# A seminar walk along the EutP interface, one mutation at a time

Our target was ethanolamine utilization protein EutP from Halanaerobium, possibly one domain of it.

Target sequence: MKKAMLIGKSGSGKTTLIQLLSSEKIRYNKTQAMEYYPEFIDTPGEYIESRRYYNAIISSVDQCENMVLVQAATDHDSVFPPNFAKTFNQNILGVITKIDKDSAQIEQAEKILQRAGVNKIFKISSITKEGLAELKKYLKIK

Starting binder, 70 residues: MSEKERKKEEIKELVREIAEEFEDDPEFKKELYDWGERRLDDLSEDELRDLSWFLHFFLAIKRRRKKRKQ

Folding the sequences together gives this model.
């Protein structure tokens, strides 16, 4: 089982969050320095490059313990439709990123995630590390 | 038709298909339509691409759950 699938808009900080949460990293190719984080599935960056990856992501949903909806506090719009979270059988949580930024609107990001059907929300900064320890504990990551 | 307008039309169709999957919840259908149409005018091309991905994903997961009940 994978710890989580992360779902969020491009630039929401999903990749950085995966790096901060991961307990291991695997490199596939020394000359190209490709990195893989086996505990997590990231979306949608890989989808844009490959239709086969999109189909693999859809098939992988049942392999994830948690579904994580990621919303940057600096982003005033949402791509999550109402009740998007209700389509999953997995444990659902939200993560608000970039809470350290001057333009952060944390309450608006909370409302976006709540409209999408998310009940459990964590607020983090990858810069200050605020909130990260609580999120790791919730996801049962060392 | 521009690439942006084509993507907006695709999203409108996805919203209709998703609404069909929630036929027994008219308040949700209205909220979904209001959300989908209002937001499209405010979105960039990159945001429309992300939204299209999420709506395809939403629809595929909802249909997968429905098929498993059969």
């Amino acid at each position: 089982m994978k710890k989580a699938m992360l779902i969020g808009k491009s630039g929401s900080g999903k990749t950085t969050l995966i790096q901060l949460l991961s307990s291991e990293k695997i490199r596939y190719n020394k000359t190209q320095a490709m990195e893989y984080y086996p505990e997590f599935i990231d979306t949608p960056g890989e989808y844009i490059e490959s239709r086969r990856y999109y189909n693999a992501i859809i098939s992988s949903v049942d392999q994830c313990e948690n579904m994580v909806l990621v919303q940057a506090a600096t982003d005033h719009d949402s791509v999550f439709p109402p009740n998007f979270a209700k389509t999953f059988n997995q444990n659902i949580l939200g993560v608000i990123t970039k809470i350290d930024k001057d333009s952060a609107q944390i309450e608006q990001a909370e409302k976006i995630l709540q409209r999408a059907g998310v009940n459990k929300i964590f607020k983090i900064s990858s810069i200050t590390k605020e909130g990260l320890a609580e999120l790791k504990k919730y996801l049962k990551i060392k | 038709m521009s690439e942006k307008e084509r993507k907006k039309e695709e999203i409108k169709e996805l919203v209709r298909e998703i609404a069909e999957e929630f036929e027994d919840d008219p308040e949700f259908k209205k909220e979904l339509y209001d959300w989908g149409e209002r937001r499209l005018d405010d979105l960039s091309e990159d945001e429309l691409r992300d939204l299209s991905w999420f709506l395809h994903f939403f629809l595929a997961i909802k249909r997968r759950r429905k098929k498993r009940k059969q």

Everything that follows, structures and effects on binding alike, was computed by a structure prediction model, not measured, and real binding may differ.

## The edge of the contact: helices 2 and 3

Round one was p.His56Arg, on the binder's helix 3. His56 packed on target Tyr54 and hydrogen-bonded to it through its own backbone. On this prediction, p.His56Arg would make binding no different, so the starting design stayed the baseline. Arg56 kept both contacts, perhaps because the hydrogen bond never depended on the side chain.

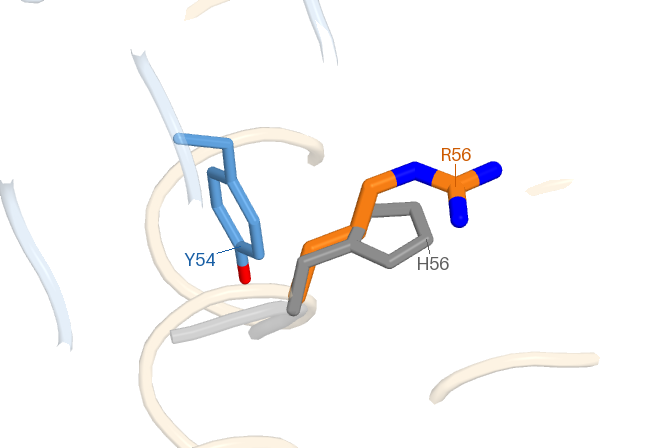
Binder p.His56Arg beside target Tyr54, with the old side chain in gray, the new one in orange and the target in blue. Each close-up shows one of several predicted models, with close polar atoms joined by dashes; the text goes by what most predictions agree on, which may be fewer bonds.

Round two was p.Glu31Pro, on helix 2. Glu31 packed on target Pro82 and formed a salt bridge with target Arg115. The predicted change in binding for p.Glu31Pro: none, and the baseline held. Pro31 only grazed Pro82 and, having no charge, lost the salt bridge. Proline often disturbs helices, and the contacts don't explain why it was tolerated here.

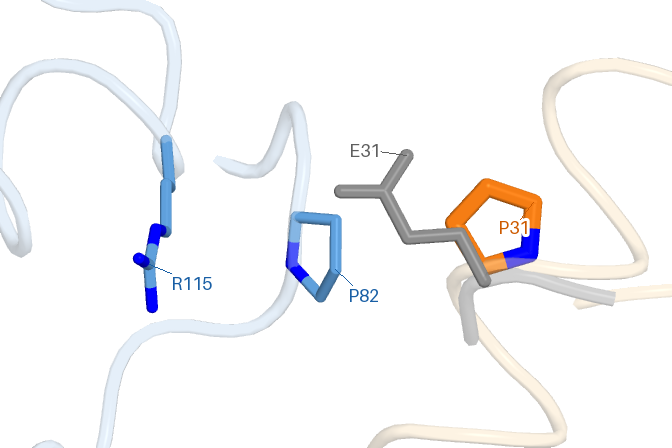
Binder p.Glu31Pro near target Pro82 and Arg115.

## The aromatic side chains of helices 2 and 3

Round three combined p.Phe28Leu, p.Phe54Lys and p.Phe57Ala. Phe28 packed on target Pro82 and Asn83. Phe54 lay against Ile7, Gly8, Lys9 and Val79 of the target, and Phe57 against its Ile7, Ile58, Val61, Phe84 and Phe88. Introduced into the binder together, these mutations gave a predicted affinity that was severely compromised, and the baseline stayed. The model found no reliable placement, so there were no new contacts to read. Losing so much greasy, aromatic surface may be the reason, but the three can't be separated.

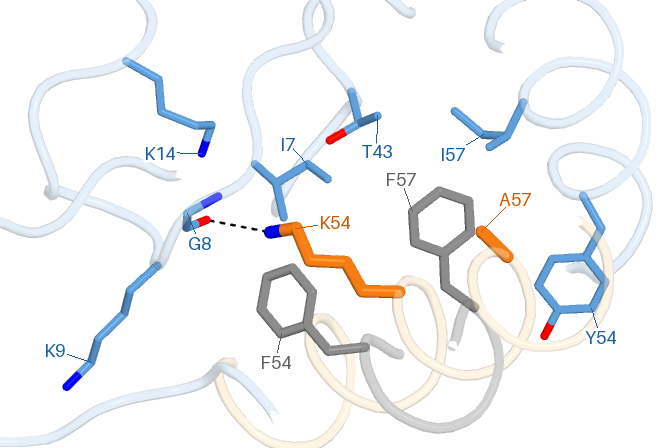
Binder p.Phe54Lys and p.Phe57Ala, with target residues including Ile7, Lys9, Tyr54 and Ile57.

Round four brought p.Glu47Gln, p.Leu51Phe and p.Phe58Thr, all on helix 3. Glu47 formed a salt bridge with target Lys9, though it also sat near the like-charged Asp75 and Asp77. Leu51 packed on target Val79, and Phe58 on target Pro81, Phe84 and Thr87. Let's talk about the three as a set: they were predicted to hurt binding to the target, and the baseline was kept. Gln47 hydrogen-bonded to Asp77 instead, Phe51 hardly met Val79, and Thr58 lost Pro81. The smaller side chain at 58 may have contributed, but the set doesn't isolate it.

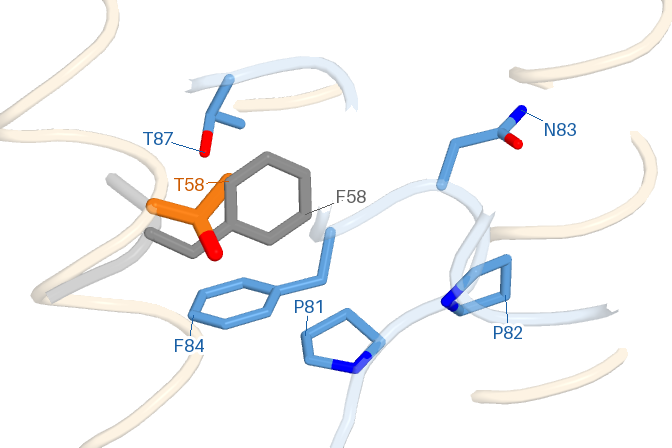
Binder p.Phe58Thr among target Pro81, Phe84 and Thr87.

Round five changed p.Leu43Phe, p.Leu51Tyr, p.Arg64Asp and p.Arg65Trp. Leu43, in a loop, made slight contact with target Asp77; Leu51 packed on Val79, Arg64 on Ile58, and Arg65 lightly touched Thr87, Phe88 and Asn89. On this prediction, the four together would make binding no different, and the baseline didn't move. Tyr51 added a hydrogen bond to the backbone of target Ser78, Trp65 gained one to Asn89, and Asp64 stayed on Ile58, while Phe43 found no steady partner. Elsewhere, binder Arg39 lost its contacts with Ser78, so gains and losses may have offset each other.

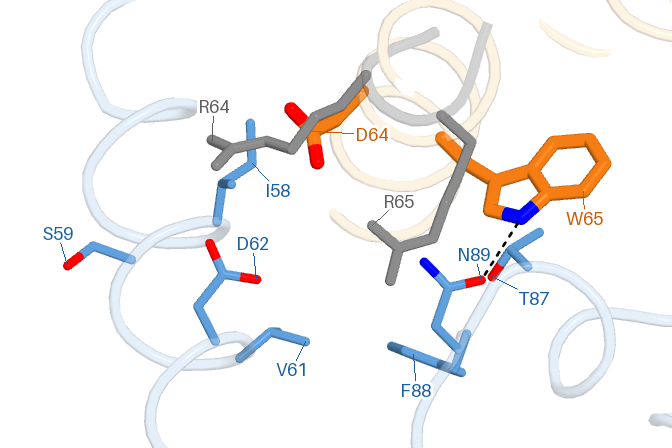
Binder p.Arg64Asp and p.Arg65Trp near target Ile58, Asp62, Thr87 and Asn89.

Round six was p.Phe28Met alone. Phe28 still packed on target Pro82 and Asn83. The predicted change in binding for p.Phe28Met: none, so Phe28 remained in the baseline. Met28 kept Asn83 but not Pro82. It is still a sizeable greasy side chain, which may be why little changed.

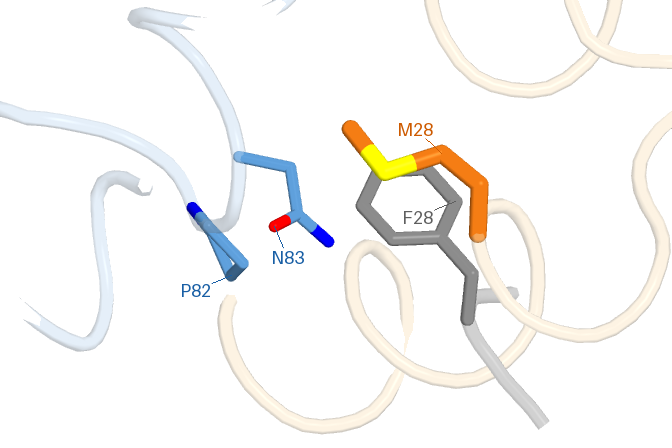
Binder p.Phe28Met beside target Pro82 and Asn83.

Round seven put together p.Trp35Phe, p.Phe54Lys and p.Phe58Arg. Trp35, on helix 2, packed on Phe80, Pro81, Pro82 and Arg115 of the target; Phe54 and Phe58 had the contacts already described. Introduced into the binder, this trio gave an affinity predicted to be badly compromised, and the baseline stayed. Again no dependable placement emerged. Two new positive charges in largely greasy surroundings are a plausible cause, though the blame can't be divided.

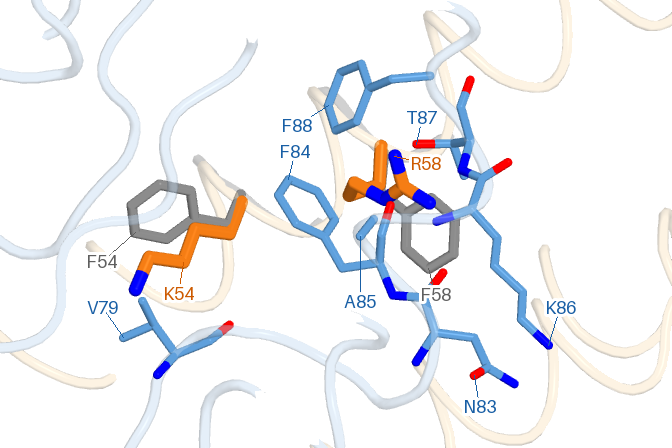
Binder p.Phe54Lys and p.Phe58Arg, the variant laid onto the earlier design's pose, near target Val79, Phe84 and Thr87.

## Along helix 3

Round eight changed p.Leu51Met, p.Trp53Phe, p.Phe57Leu and p.Ile61Glu. Trp53 packed on target Thr43, Pro44, Tyr47 and Tyr54, and Ile61 on Val61, Thr87 and Phe88; Leu51 and Phe57 sat as before. Let's talk about this foursome: it was predicted to help binding to the target, and it became the new baseline. Phe53 held Thr43 and Tyr54 and added Ile57. Leu57 kept Ile58 and Phe84 but gave up Ile7, Val61 and Phe88. Glu61 rested on Ile58, Thr87 and Phe88, and Met51 made only light contact with Val79. The contacts don't show which change mattered.

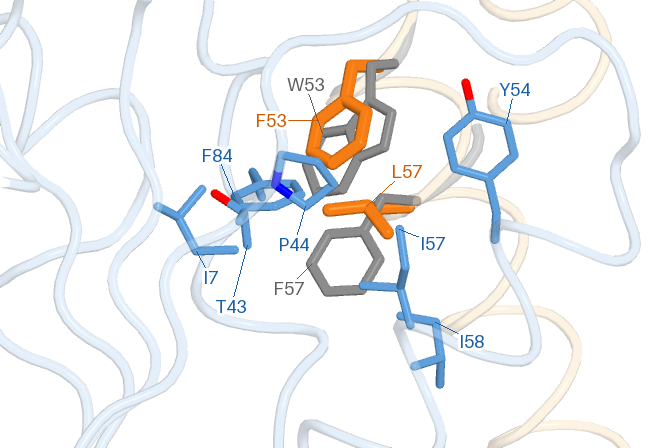
Binder p.Trp53Phe and p.Phe57Leu among target Thr43, Tyr54, Ile57, Ile58 and Phe84.

Round nine, on that baseline, was p.Arg6Met, p.Glu17Lys and p.Phe58Ser. On helix 1, Arg6 and Glu17 formed salt bridges with target Glu49 and Arg51. Phe58 packed on target Pro81, Asn83, Phe84 and Thr87. On this prediction, the three would make binding weaker, and the baseline stayed. Met6 and Lys17 had no steady target contact, and Ser58 kept only Phe84. Ser58's small size may have cost contact, but the lost salt bridges came in the same package.

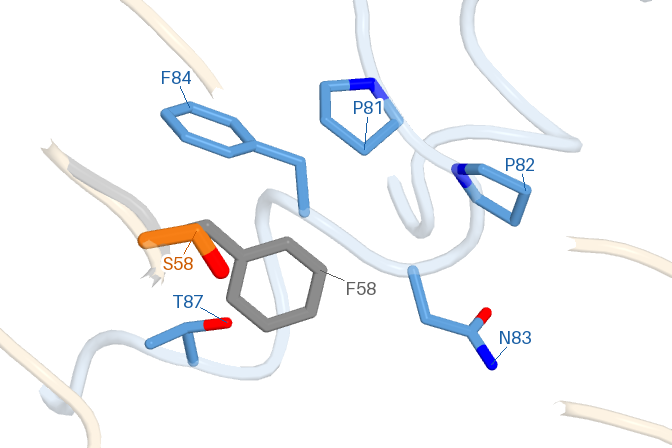
Binder p.Phe58Ser near target Pro81, Asn83, Phe84 and Thr87.

Round ten was a single mutation, p.Phe54Asn. Phe54 now packed on Ile7, Gly8, Val79, Phe80, Pro81 and Phe84 of the target. The predicted change in binding for p.Phe54Asn: an increase, and Asn54 joined the baseline. It kept only Phe84 from that list but hydrogen-bonded to the backbone of target Val79. That polar contact may suit the loop better than the aromatic bulk did.

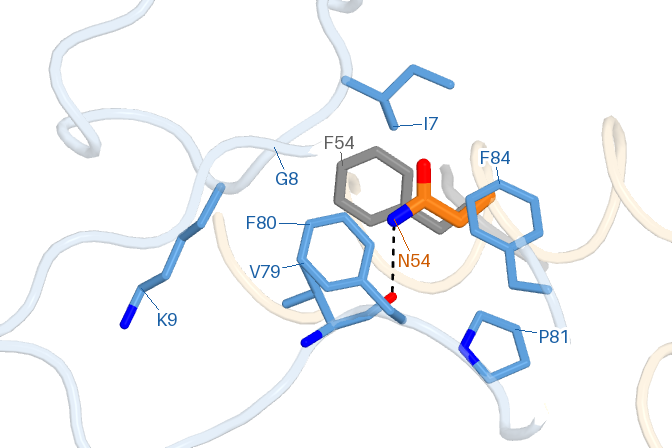
Binder p.Phe54Asn near target Ile7, Val79, Phe80 and Phe84.

Round eleven was p.Arg64Ile. In this baseline, Arg64 formed a salt bridge with target Asp62. Introduced into the binder, p.Arg64Ile gave a predicted affinity that was badly compromised, so Arg64 stayed. The whole pose shifted, and Ile64 packed on Ile58. Losing the positive charge opposite Asp62 is the likely reason; in round five, Arg64 had no such salt bridge to lose.

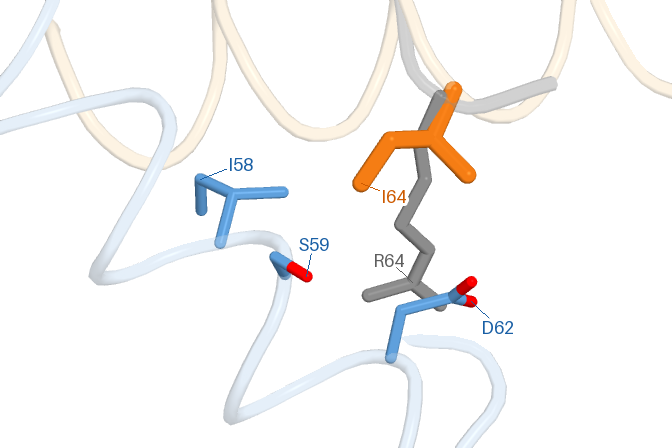
Binder p.Arg64Ile near target Ile58 and Asp62, with the old binder laid onto the new pose.

Round twelve joined p.Phe28Thr, p.Leu32Glu, p.Leu55Gly and p.Arg65Met. Phe28 packed on target Pro82 and Asn83, Leu32 on Pro82, and Leu55 on Pro81. Arg65 packed on Thr87 and hydrogen-bonded to the backbone of target Lys86. Let's talk about the four together: they were predicted to hurt binding to the target badly, and the baseline was unchanged. Thr28 lost its contacts, Gly55 scarcely met Pro81, and Met65 kept only Thr87, although Glu32 gained a hydrogen bond to Asn83. Reduced greasy contact with the prolines may be part of it, but no single change can be blamed.

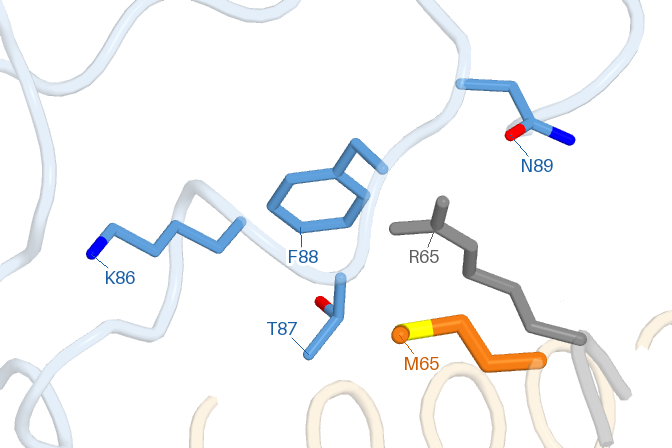
Binder p.Arg65Met near target Lys86, Thr87 and Asn89.

## The charged and polar rim

Round thirteen was p.Lys29Arg, p.Asp42Arg and p.Arg64Lys. Lys29 and Asp42, both on helix 2, had no steady target contact, while Arg64 held its salt bridge with target Asp62. On this prediction, the three would make binding stronger, and all were carried forward. Arg42 formed a salt bridge with target Asp77, Lys64 preserved the one with Asp62, and Arg29 still touched nothing. Reversing the charge near Asp77 probably helped, though the set doesn't prove it.

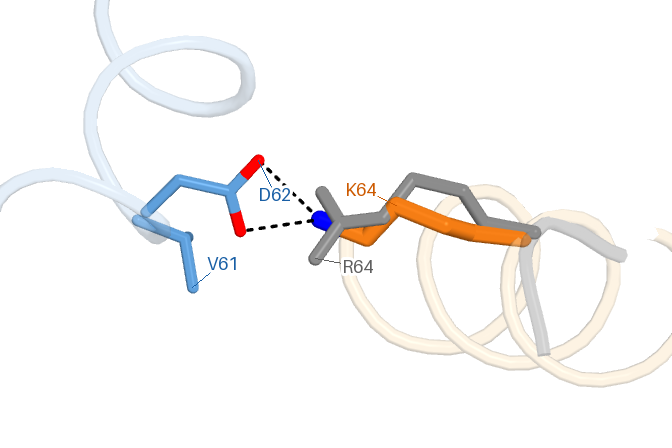
Binder p.Arg64Lys near target Val61 and Asp62.

Round fourteen was p.Phe28Tyr, p.Arg39Gln and p.Arg65Gln. Phe28 packed on target Pro82 and Asn83, Arg39 hydrogen-bonded to the backbone of Ser78, and Arg65 packed on Thr87 and hydrogen-bonded to Asn89. The predicted change in binding for the trio: an increase, and it became the baseline. Tyr28 kept both neighbors and added a hydrogen bond to the backbone of Pro82. Gln39 preserved the Ser78 bond, and Gln65 switched to the backbone of Lys86. Tyr28's extra polar group on an aromatic ring may have helped, but the gain belongs to the set.

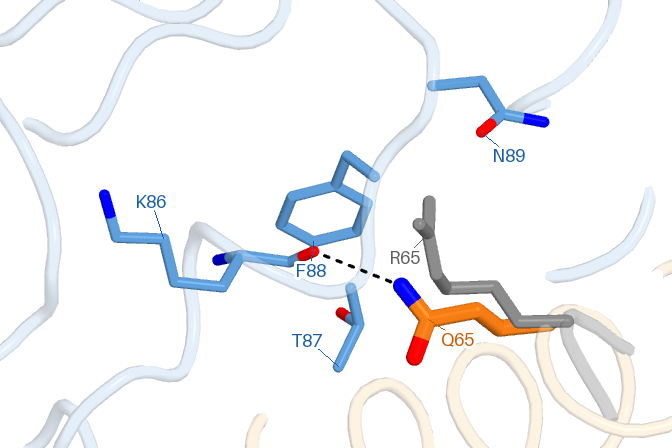
Binder p.Arg65Gln near target Lys86, Thr87 and Asn89.

## The middle of helix 3, and its neighbors

Round fifteen was p.Arg38Asn, p.Glu47Gln, p.Phe53Leu and p.Leu57Tyr. Arg38 sat near the like-charged target Arg115, and Glu47 held its salt bridge with Lys9. Phe53 packed on Thr43, Pro44, Tyr54 and Ile57, and Leu57 on Ile58, Phe84 and Phe88. Introduced into the binder, the four gave an affinity predicted to be badly compromised, and the baseline held. Tyr57 actually touched more of the target, including Met5 and Ile7. But Leu53 kept only Ile48, Gln47 lost the salt bridge, and Asn38 met nothing. Losing the aromatic ring at 53 is one possible cause among several.

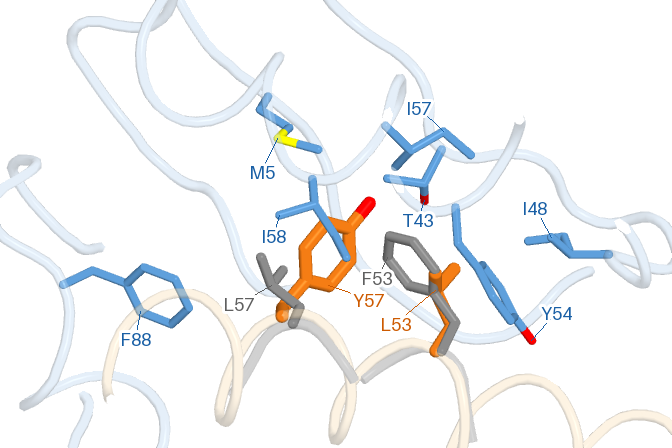
Binder p.Phe53Leu and p.Leu57Tyr among target Met5, Thr43, Ile48, Tyr54 and Ile58.

Round sixteen was p.Trp35Lys, p.Phe58Tyr and p.Arg68Glu. Trp35 packed on target Val79, Phe80, Pro81 and Pro82, Phe58 on Pro81, Phe84 and Thr87, and Arg68 hydrogen-bonded to Asn89. Let's talk about the trio: it was predicted to hurt binding to the target badly, and the baseline stayed. The model offered no trustworthy pose. Replacing Trp35 with a charged chain in greasy surroundings is a reasonable suspect, but not an isolated one.

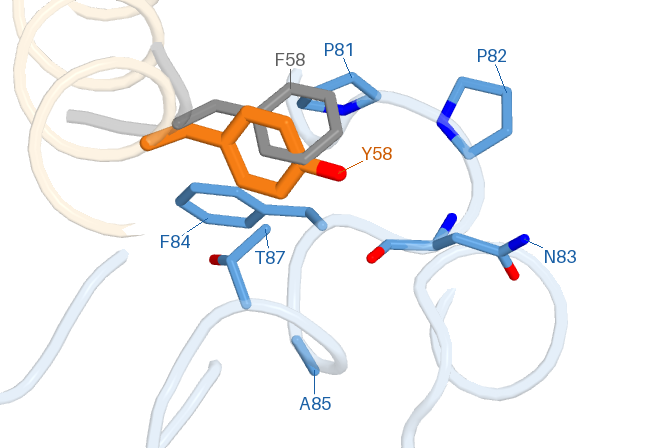
Binder p.Phe58Tyr, the variant laid onto the earlier design's pose, near target Pro81, Phe84 and Thr87.

Round seventeen tested p.Phe58Ala by itself, with Phe58 on those same three target residues. On this prediction, p.Phe58Ala would make binding weaker, so Phe58 stayed. Ala58 reached only Phe84. The lost aromatic bulk is the likely reason, and here no other mutation shared the blame.

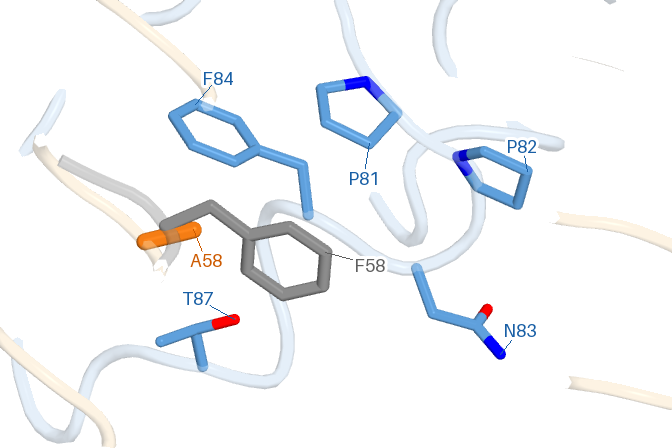
Binder p.Phe58Ala near target Pro81, Phe84 and Thr87.

Round eighteen was p.Phe53Ile, p.Asn54Leu and p.Arg68Met. Phe53 packed on target Thr43, Pro44, Tyr54 and Ile57; Asn54 hydrogen-bonded to the backbone of Val79, and Arg68 to Asn89. The predicted change in binding for the three: a decrease, and the baseline was kept. Ile53 lost Thr43 but gained Tyr53, and Leu54 packed on Ile7, Val79, Phe80 and Phe84. Met68 had no steady contact. The two lost hydrogen bonds may have outweighed the added greasy contact.

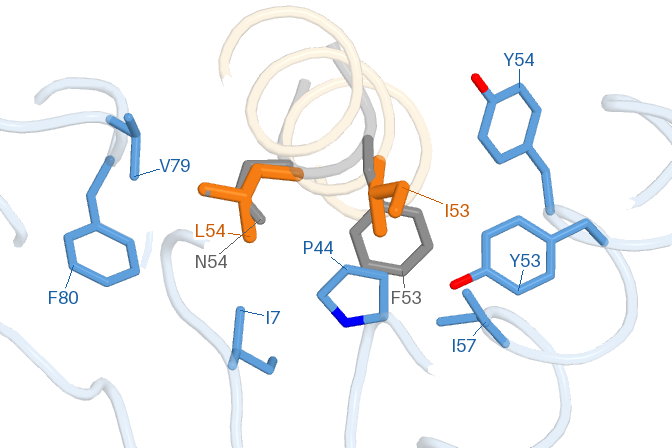
Binder p.Phe53Ile and p.Asn54Leu near target Ile7, Pro44, Tyr54, Ile57 and Val79.

Round nineteen was p.Arg38Gln, p.Arg42His, p.Glu47Leu and p.Leu55Gly. Arg38 sat near target Arg115, Arg42 and Glu47 held salt bridges with Asp77 and Lys9, and Leu55 packed on Pro81. Introduced into the binder, the four gave a predicted affinity that was badly compromised, and the baseline stood. Gln38 and His42 had no steady contact, Leu47 packed on Lys9, Asp77 and Val79, and Gly55 hardly reached Pro81. Two lost salt bridges are a likely factor, inseparable from the rest.

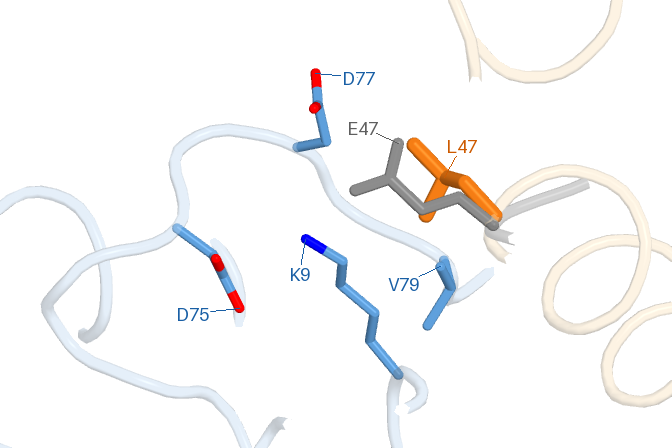
Binder p.Glu47Leu near target Lys9, Asp75, Asp77 and Val79.

## What this target wants from a binder

The best design overall was the one from round fourteen, predicted to bind far better than the start.

Final binder sequence: MSEKERKKEEIKELVREIAEEFEDDPEYRKELYDWGERQLDRLSEDELRDMSFNLHLFLAEKRKQKKRKQ

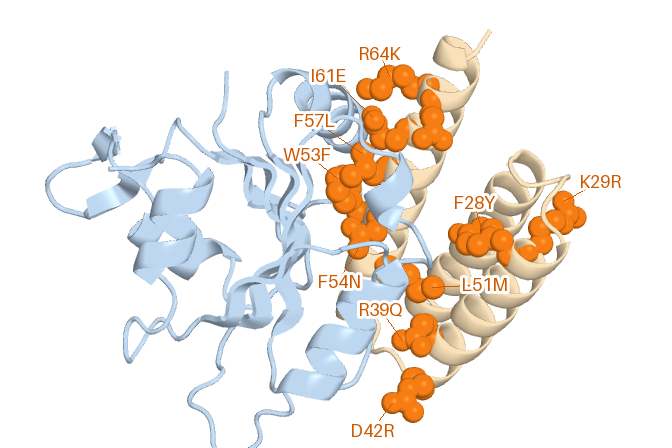
The whole final complex, target in pale blue and binder in pale orange, with side chains that differ from the start as orange spheres.

The predictions favored a greasy center with a polar, charge-matched rim. The clearest lesson was at binder position 58: keep Phe against target Pro81, Phe84 and Thr87. Alanine alone weakened predicted binding, and every other replacement there came in a losing set. Trp35, Phe53 and Leu55 also looked worth keeping, though their replacements were never tested alone. Position 28 accepted Met, and Tyr came with a gain.

Position 54 favored a small polar Asn reaching the Val79 backbone; Lys and Leu there appeared only in losing sets. At the rim, the predictions favored a positive charge at 64 facing Asp62, a positive charge at 42 facing Asp77, and Glu47 facing Lys9, with the last two less certain because their mutations were bundled. Positions 31 and 56 seemed forgiving. The things to avoid were shrinking Phe58, removing the charge at 64 once it was paired with Asp62, and, more tentatively, placing Lys among the greasy contacts at 35 or 54.